# A minibinder against a NIPSNAP domain protein

The binder covers a broad surface of a NIPSNAP domain-containing protein from an Acidimicrobiia bacterium. This surface runs from helices rich in aromatic side chains, across several strands, to the neighbouring loops and the C-terminal tail. The starting design is a 66-residue minibinder with three helices.

Target sequence, possibly a single domain of the protein: MQYIMRYALKDGVASDFRDWVQKNGQEMGDHAADGWSYLGTYFTVMGFGTFEVETRWEVENYSTFEAGFGDDTFQRLFGEWNDFINPNLPGETYLMKSAGDVAIME

Starting binder: FFRFLIDFGARNPDARRYVYNELRPEARNALRHLRRYGDDTDEGRRLLRTVRRVLREVERRLRELA

The two are predicted to dock like this:
């Protein structure tokens, strides 16, 4: 399954955020939780949507949402990441299955 | 993960209202989608119960901030 986070940045921080992601994104991902894998952070270069940035995770199963999440390293880096986000624009998140894996109930 | 986000909002006063306002609509949407696409398994039902608990907790914390 993929967990997808879409968001907007504060004004004027895009270059600093790109550099931050290149330095810290994988380390933040490595400290998240068992069953979560950081896939990358992507900038919108062309599209009709309003989100500037998207972060993608591979998630092994539903039980990873109930488990302990993030050590002290993750908490520090997640805080740094959050400081780049525009708090006046809502983000969106998705947990998605492939069409091959989804069971339709009712 | 949801427990982490709730705790992050509690530890970070500057982000607290923002984090909880993000979690509420996400939990509502998750309840809608899990009923249809979440699997008829113990794991899927457990996640549904967890999301219900998260929504109640977030609504409670937002009332306390009001």
């Amino acid at each position: 399954m993929q967990y997808i986070m879409r968001y907007a940045l504060k004004d004027g921080v895009a270059s600093d955020f790109r550099d931050w992601v290149q330095k810290n994104g994988q380390e933040m991902g490595d400290h998240a939780a068992d069953g979560w894998s950081y896939l990358g952070t992507y900038f919108t270069v062309m599209g009709f949507g309003t989100f500037e940035v998207e972060t993608r995770w591979e998630v092994e199963n539903y039980s990873t949402f109930e488990a302990g999440f993030g050590d002290d390293t993750f908490q520090r880096l997640f805080g740094e990441w959050n400081d780049f986000i525009n708090p006046n624009l809502p983000g969106e998140t998705y947990l998605m299955k492939s069409a091959g894996d989804v069971a339709i109930m009712e | 993960f949801f427990r982490f986000l709730i705790d992050f909002g509690a530890r970070n006063p500057d982000a607290r209202r923002y984090v909880y306002n993000e979690l509420r609509p996400e939990a509502r949407n998750a309840l809608r989608h899990l009923r249809r696409y979440g699997d008829d398994t113990d794991e899927g039902r457990r996640l549904l119960r967890t999301v219900r608990r998260v929504l109640r907790e977030v609504e409670r914390r937002l009332r306390e901030l009001a």

Nothing here is measured: all structures and effects on binding are computational predictions. Each mutant is made from the best design so far, the incumbent, and compared with it. Edits always refer to binder positions.

## The first helix and the contact with target Glu66

F8I+R46K is predicted to impair binding. In the starting design, Phe8 on the binder's first helix lies against target Phe78, Gly79 and Asn82, while Arg46 on the third helix forms a salt bridge with target Glu66. Isoleucine offers no flat ring, and lysine keeps the charge but has fewer ways to donate hydrogen bonds. The mutant cannot be placed reliably on the target, and the two edits' effects cannot be separated.

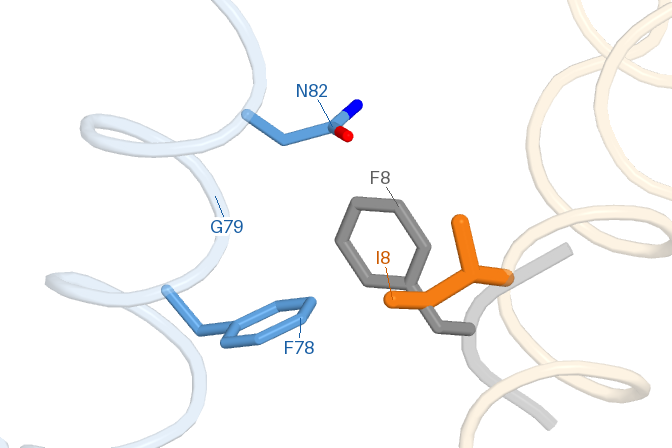
F8I beside target Phe78, Gly79 and Asn82, with the old side chain in gray, the new one in orange and target residues in blue. Throughout, dashed lines are the polar contacts of just the one model drawn; only those that persist from model to model count as bonds in the text.

F2I gives a poorer predicted binder. Binder Phe2, at the start of the first helix, rests on target Phe65, and with isoleucine the position of the whole binder becomes uncertain. Since both side chains are hydrophobic, shape probably matters here. A β-branched residue cannot reproduce the contact between two rings.

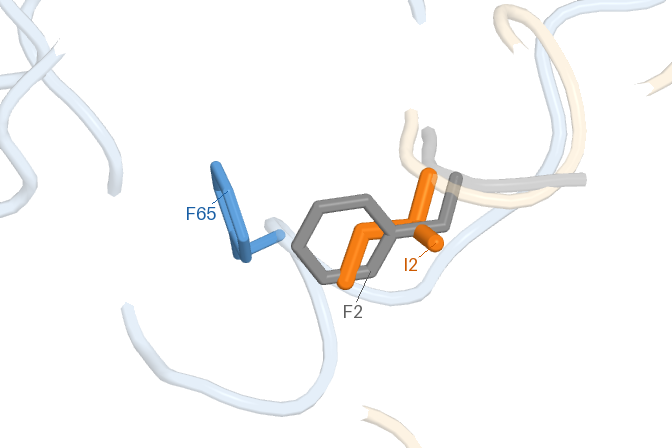
F2I next to target Phe65.

F1I is predicted to weaken binding. The binder's N-terminal Phe1 sits among target Tyr3, Trp36, Phe65 and Phe69, and its backbone hydrogen-bonds to that of Phe65. No dependable model of the complex emerges with isoleucine. A site lined with aromatic residues plausibly favors a ring, which can meet its neighbours by both face and edge.

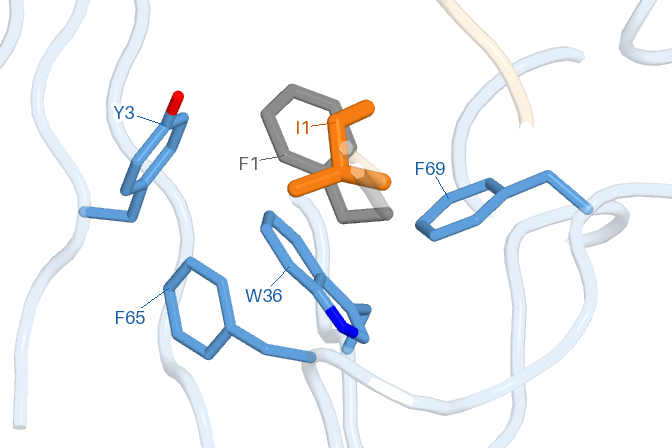
F1I among target Tyr3, Trp36, Phe65 and Phe69.

F2Y leaves predicted binding about the same. Tyrosine lies on target Phe65 just as phenylalanine does, which supports the idea that position 2 needs a ring and has room for a hydroxyl. Elsewhere, binder Phe1 gains a backbone hydrogen bond to target Ala67, binder Tyr18 touches target Ile85, and binder Glu26 hydrogen-bonds to target Tyr3. These additions bring no clear advantage, so the incumbent keeps Phe2.

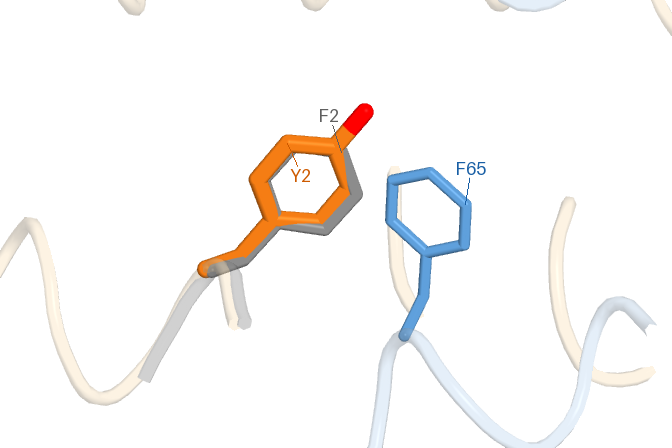
F2Y next to target Phe65.

R46Y makes a poorer predicted binder. Binder Arg46 both lies along target Glu66 and pairs with its charge, whereas tyrosine is neutral and less flexible. The mutant's placement is unreliable, so its contacts cannot be read. Loss of the salt bridge is a reasonable explanation, although the earlier lysine mutant, with its second edit, leaves open whether charge alone is enough.

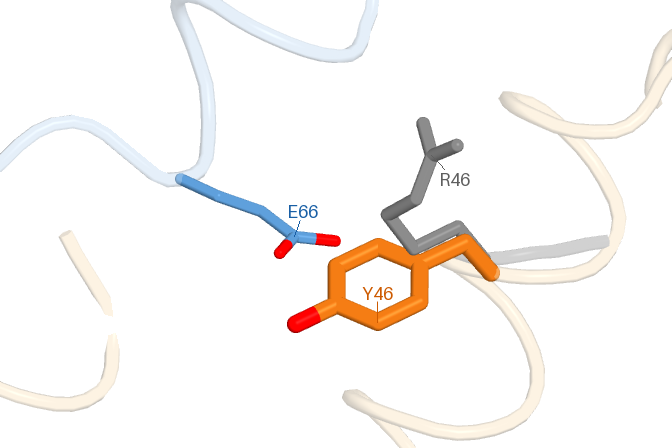
R46Y beside target Glu66.

F8Q is predicted to impair binding. Glutamine replaces the ring that covers target Phe78, Gly79 and Asn82 with a flexible polar chain, and the complex is no longer modelled with confidence. Because glycine has no side chain, it leaves a flat spot on the target helix that a ring can cover well. Neither isoleucine nor glutamine has that shape, and this single edit shows that replacing Phe8 can be costly by itself.

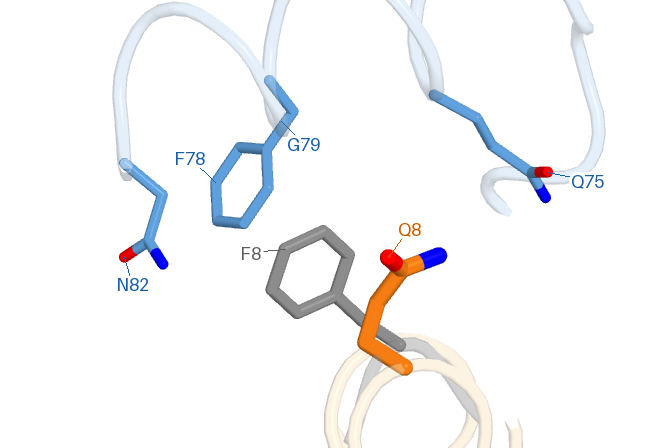
F8Q near target Gln75, Phe78, Gly79 and Asn82.

L5E lowers predicted binding. Binder Leu5 joins Phe4 and Phe8 in surrounding target Phe78, and the glutamate mutant has no well-defined position on the target. A carboxylate in this nonpolar cluster would probably give up water without finding a partner. The starting design remains the incumbent.

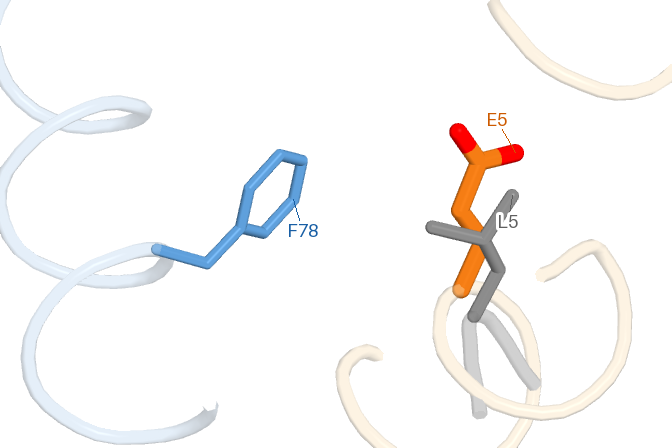
L5E next to target Phe78.

## The third helix, the strands and the target's tail

L47F is predicted to improve binding. Leu47, on the binder's third helix, touches target Tyr62 and Phe65; phenylalanine keeps both contacts and also reaches Leu95 on a target strand. The larger side chain appears to fill hydrophobic space that leucine leaves open.

The nearby loop adjusts as well. Binder Asp39 settles against target Tyr62, Lys97 and Val102, while binder Arg36, Tyr37 and Gly38 give up contacts with target Met105, Val102 and Tyr62, respectively. L47F is carried forward in the new incumbent.

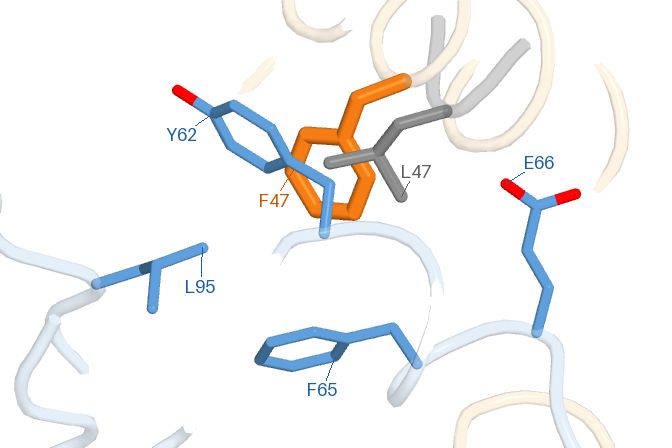
L47F among target Tyr62, Phe65, Glu66 and Leu95.

L5D+G38S is a much poorer predicted binder. Binder Leu5 again loses the nonpolar side chain that meets target Phe78, and Gly38, in the loop between the second and third helices, only grazes target Ala103 and Met105 before the edit. The mutant yields no trustworthy arrangement of the complex. Aspartate probably shares glutamate's difficulty at position 5, and serine may restrict a turn that glycine makes easily. The pair does not show how much each costs.

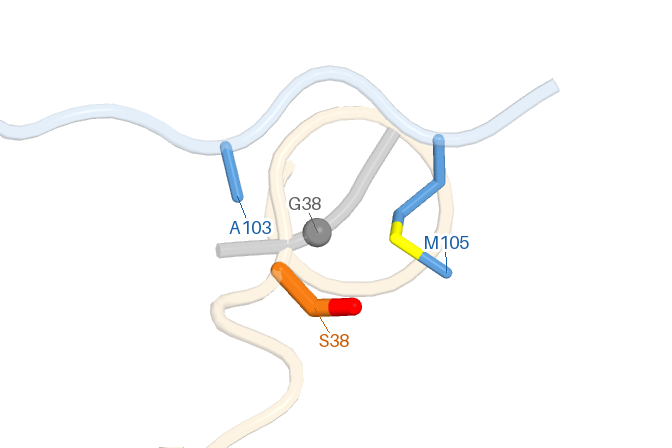
G38S near target Ala103 and Met105.

E22T+L34Y is predicted to improve binding by a large margin. Both positions lie on the binder's second helix. Glu22 rests on target Pro90 and Gly91 and hydrogen-bonds to the Gly91 backbone, whereas the shorter threonine only brushes Gly91 and Thr93. At position 34, leucine scarcely reaches target Met105, but tyrosine lies firmly against it. Binder Asp39 loses its contact with target Val102.

An aromatic ring is a good partner for methionine, and removing a charge from beside the target's loop might also help. Neither edit is tested alone, so the gain belongs to the pair, and both enter the incumbent.

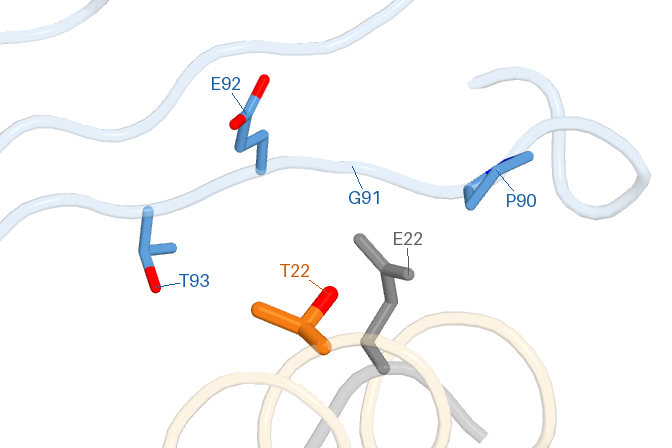
E22T beside target Pro90, Gly91, Glu92 and Thr93.

## The N-terminus and the loop after the second helix

F1M is a poorer predicted binder. Methionine keeps the contacts with target Trp36, Phe65 and Phe69 and makes backbone hydrogen bonds to Phe65 and Ala67, but it loses target Tyr3. New contacts from binder Tyr18 to target Pro90 and from binder Thr22 to target Gly91 do not make up the difference. Like isoleucine, methionine seems to fill this aromatic site less well than a ring does.

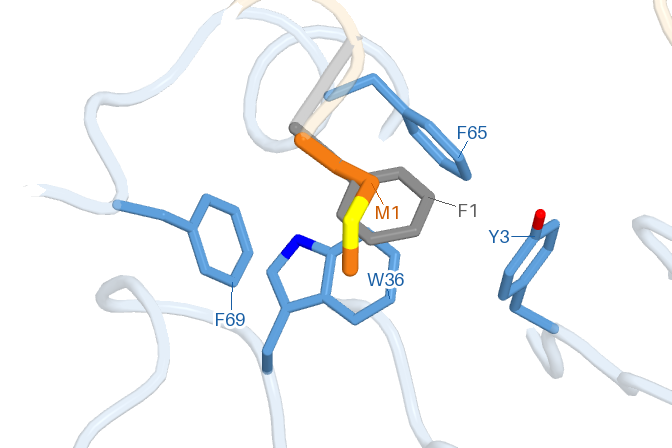
F1M among target Tyr3, Trp36, Phe65 and Phe69.

D39Y is predicted to impair binding severely. In the incumbent, Asp39 in the binder's loop forms a salt bridge with target Lys97 and hydrogen-bonds to target Tyr62 and the backbone of Ala103. Tyrosine keeps only a packing contact with Tyr62. The damage spreads, as binder Asp40 lets go of target Ala103 and binder Tyr34 leaves target Met105, although the second helix gains contacts at target Pro90 and Gly91. The small carboxylate appears to hold the target's tail against this end of the binder, a job that a bulky neutral ring cannot take over.

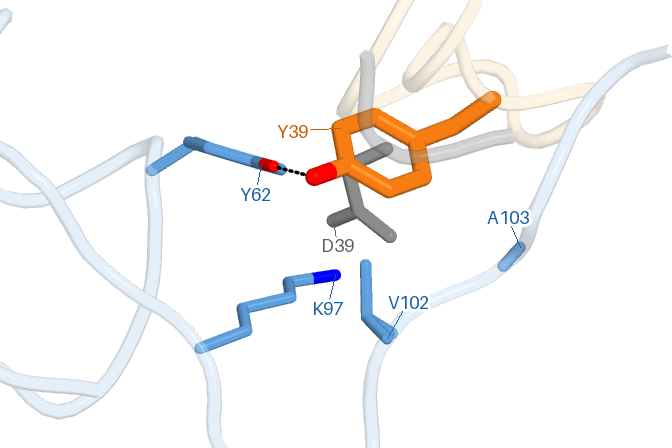
D39Y with target Tyr62, Lys97, Val102 and Ala103, the old binder being overlaid on the new pose.

## The second helix along the target's strands

P25R gives a better predicted binder. Pro25, within the binder's second helix, has no consistent contact with the target, while arginine reaches across to hydrogen-bond with the backbone of target Gly91. Binder Phe1 also gains target Met5, and binder Tyr18 rests on target Pro87. A long hydrogen-bond donor suits an exposed loop backbone, and removing proline may also make the helix more regular. P25R joins the incumbent.

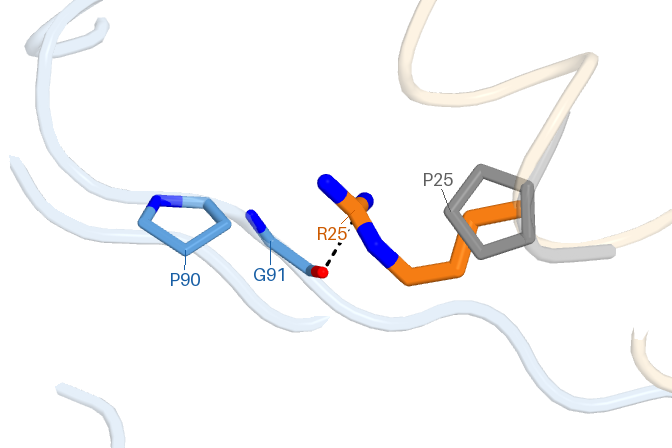
P25R near target Pro90 and Gly91.

E26F is predicted to weaken binding greatly. Binder Glu26 hydrogen-bonds to Tyr3 and Thr93 on the target's strands. Phenylalanine lies against Tyr3, Thr93, Tyr94 and Leu95, but cannot make those bonds. Binder Tyr18 adds contacts along target Leu89, Pro90 and Gly91, while the binder's N-terminal region loosens: Phe1 loses target Met5, Phe2 loses its backbone bond to target Phe65, and Arg11 loses target Gln75. The ring probably covers hydroxyls that need a polar partner and shifts the binder, so wider contact is no benefit here.

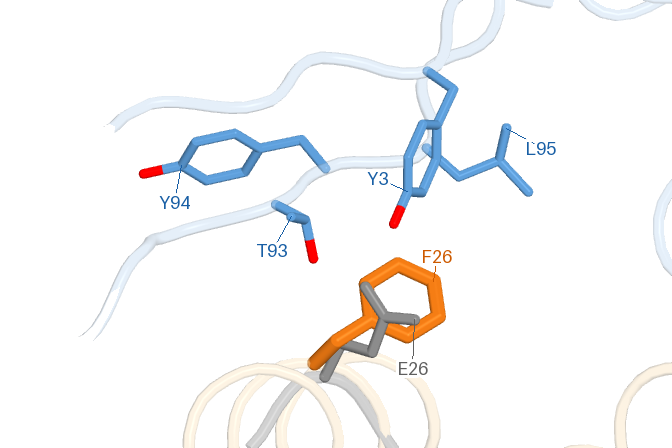
E26F against target Tyr3, Thr93, Tyr94 and Leu95.

## The edges of the interface and the aromatic site

R11H makes no clear difference to predicted binding. Arg11, on the binder's first helix, hydrogen-bonds to target Gln75, and the shorter histidine makes no lasting contact. That bond evidently contributes little, perhaps because water can readily replace it. The incumbent keeps Arg11.

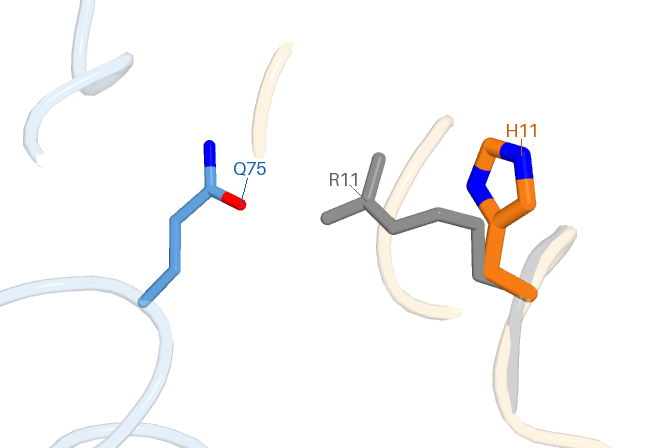
R11H near target Gln75.

F1L+R53F is predicted to impair binding. Leucine at binder position 1 keeps target Tyr3, Trp36, Phe65 and Phe69 and the backbone bond, but does not reach Met5. On the third helix, Arg53 forms a salt bridge with target Glu66, whereas phenylalanine finds no regular partner. Binder Arg11 also loses target Gln75, while binder Arg25 and Glu26 gain packing against target Pro90 and Thr93, respectively. The result fits the preference for a ring at position 1, but the lost salt bridge could also account for it.

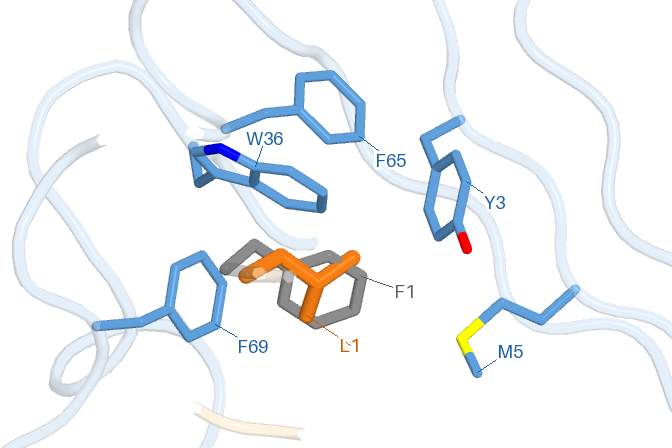
F1L among target Tyr3, Met5, Trp36, Phe65 and Phe69.

## What the target wants from a binder

The best design carries E22T+P25R+L34Y+L47F. It is a far better predicted binder than the starting design, and its interface is modelled with confidence.

Final binder: FFRFLIDFGARNPDARRYVYNTLRREARNALRHYRRYGDDTDEGRRFLRTVRRVLREVERRLRELA

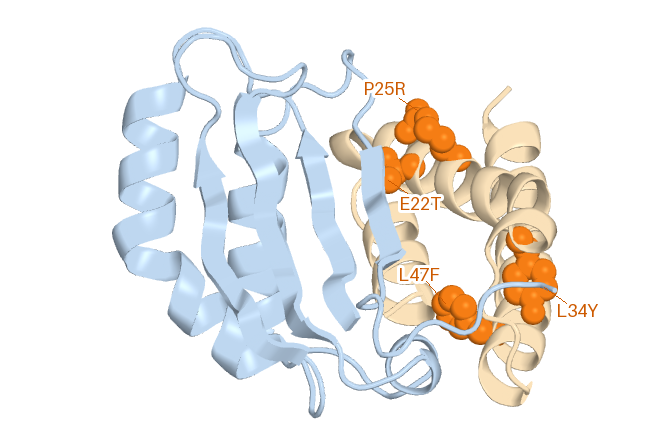
The final complex, with the target in pale blue, the binder in pale orange and side chains that differ from the start as orange spheres.

The predictions favor an aromatic core. Binder position 1 does best as phenylalanine among target Tyr3, Met5, Trp36, Phe65 and Phe69, and position 2 accepts phenylalanine or tyrosine against Phe65. Binder Phe4, Leu5 and Phe8 enclose target Phe78, though Phe4 itself is untested. Phenylalanine at position 47 bridges target Tyr62, Phe65 and Leu95. Tyr34 against target Met105 is favored together with Thr22.

Around that core, the predictions favor specific polar partners: binder Glu26 for target Tyr3 and Thr93, Asp39 for target Tyr62, Lys97 and Ala103, and Arg25 for the target's Gly91 backbone. Arginine near target Glu66 also seems worth keeping, although in the final model binder Thr50 and Arg53 make that contact in place of Arg46. Position 11 tolerates the loss of its hydrogen bond.

The changes to avoid, on these predictions, are non-aromatic replacements at positions 1, 2 and 8, acidic residues at position 5, and aromatic rings at positions 26, 39 and 46. Added bulk appears to pay where it meets open hydrophobic surface, and to cost where it displaces a well-matched polar group.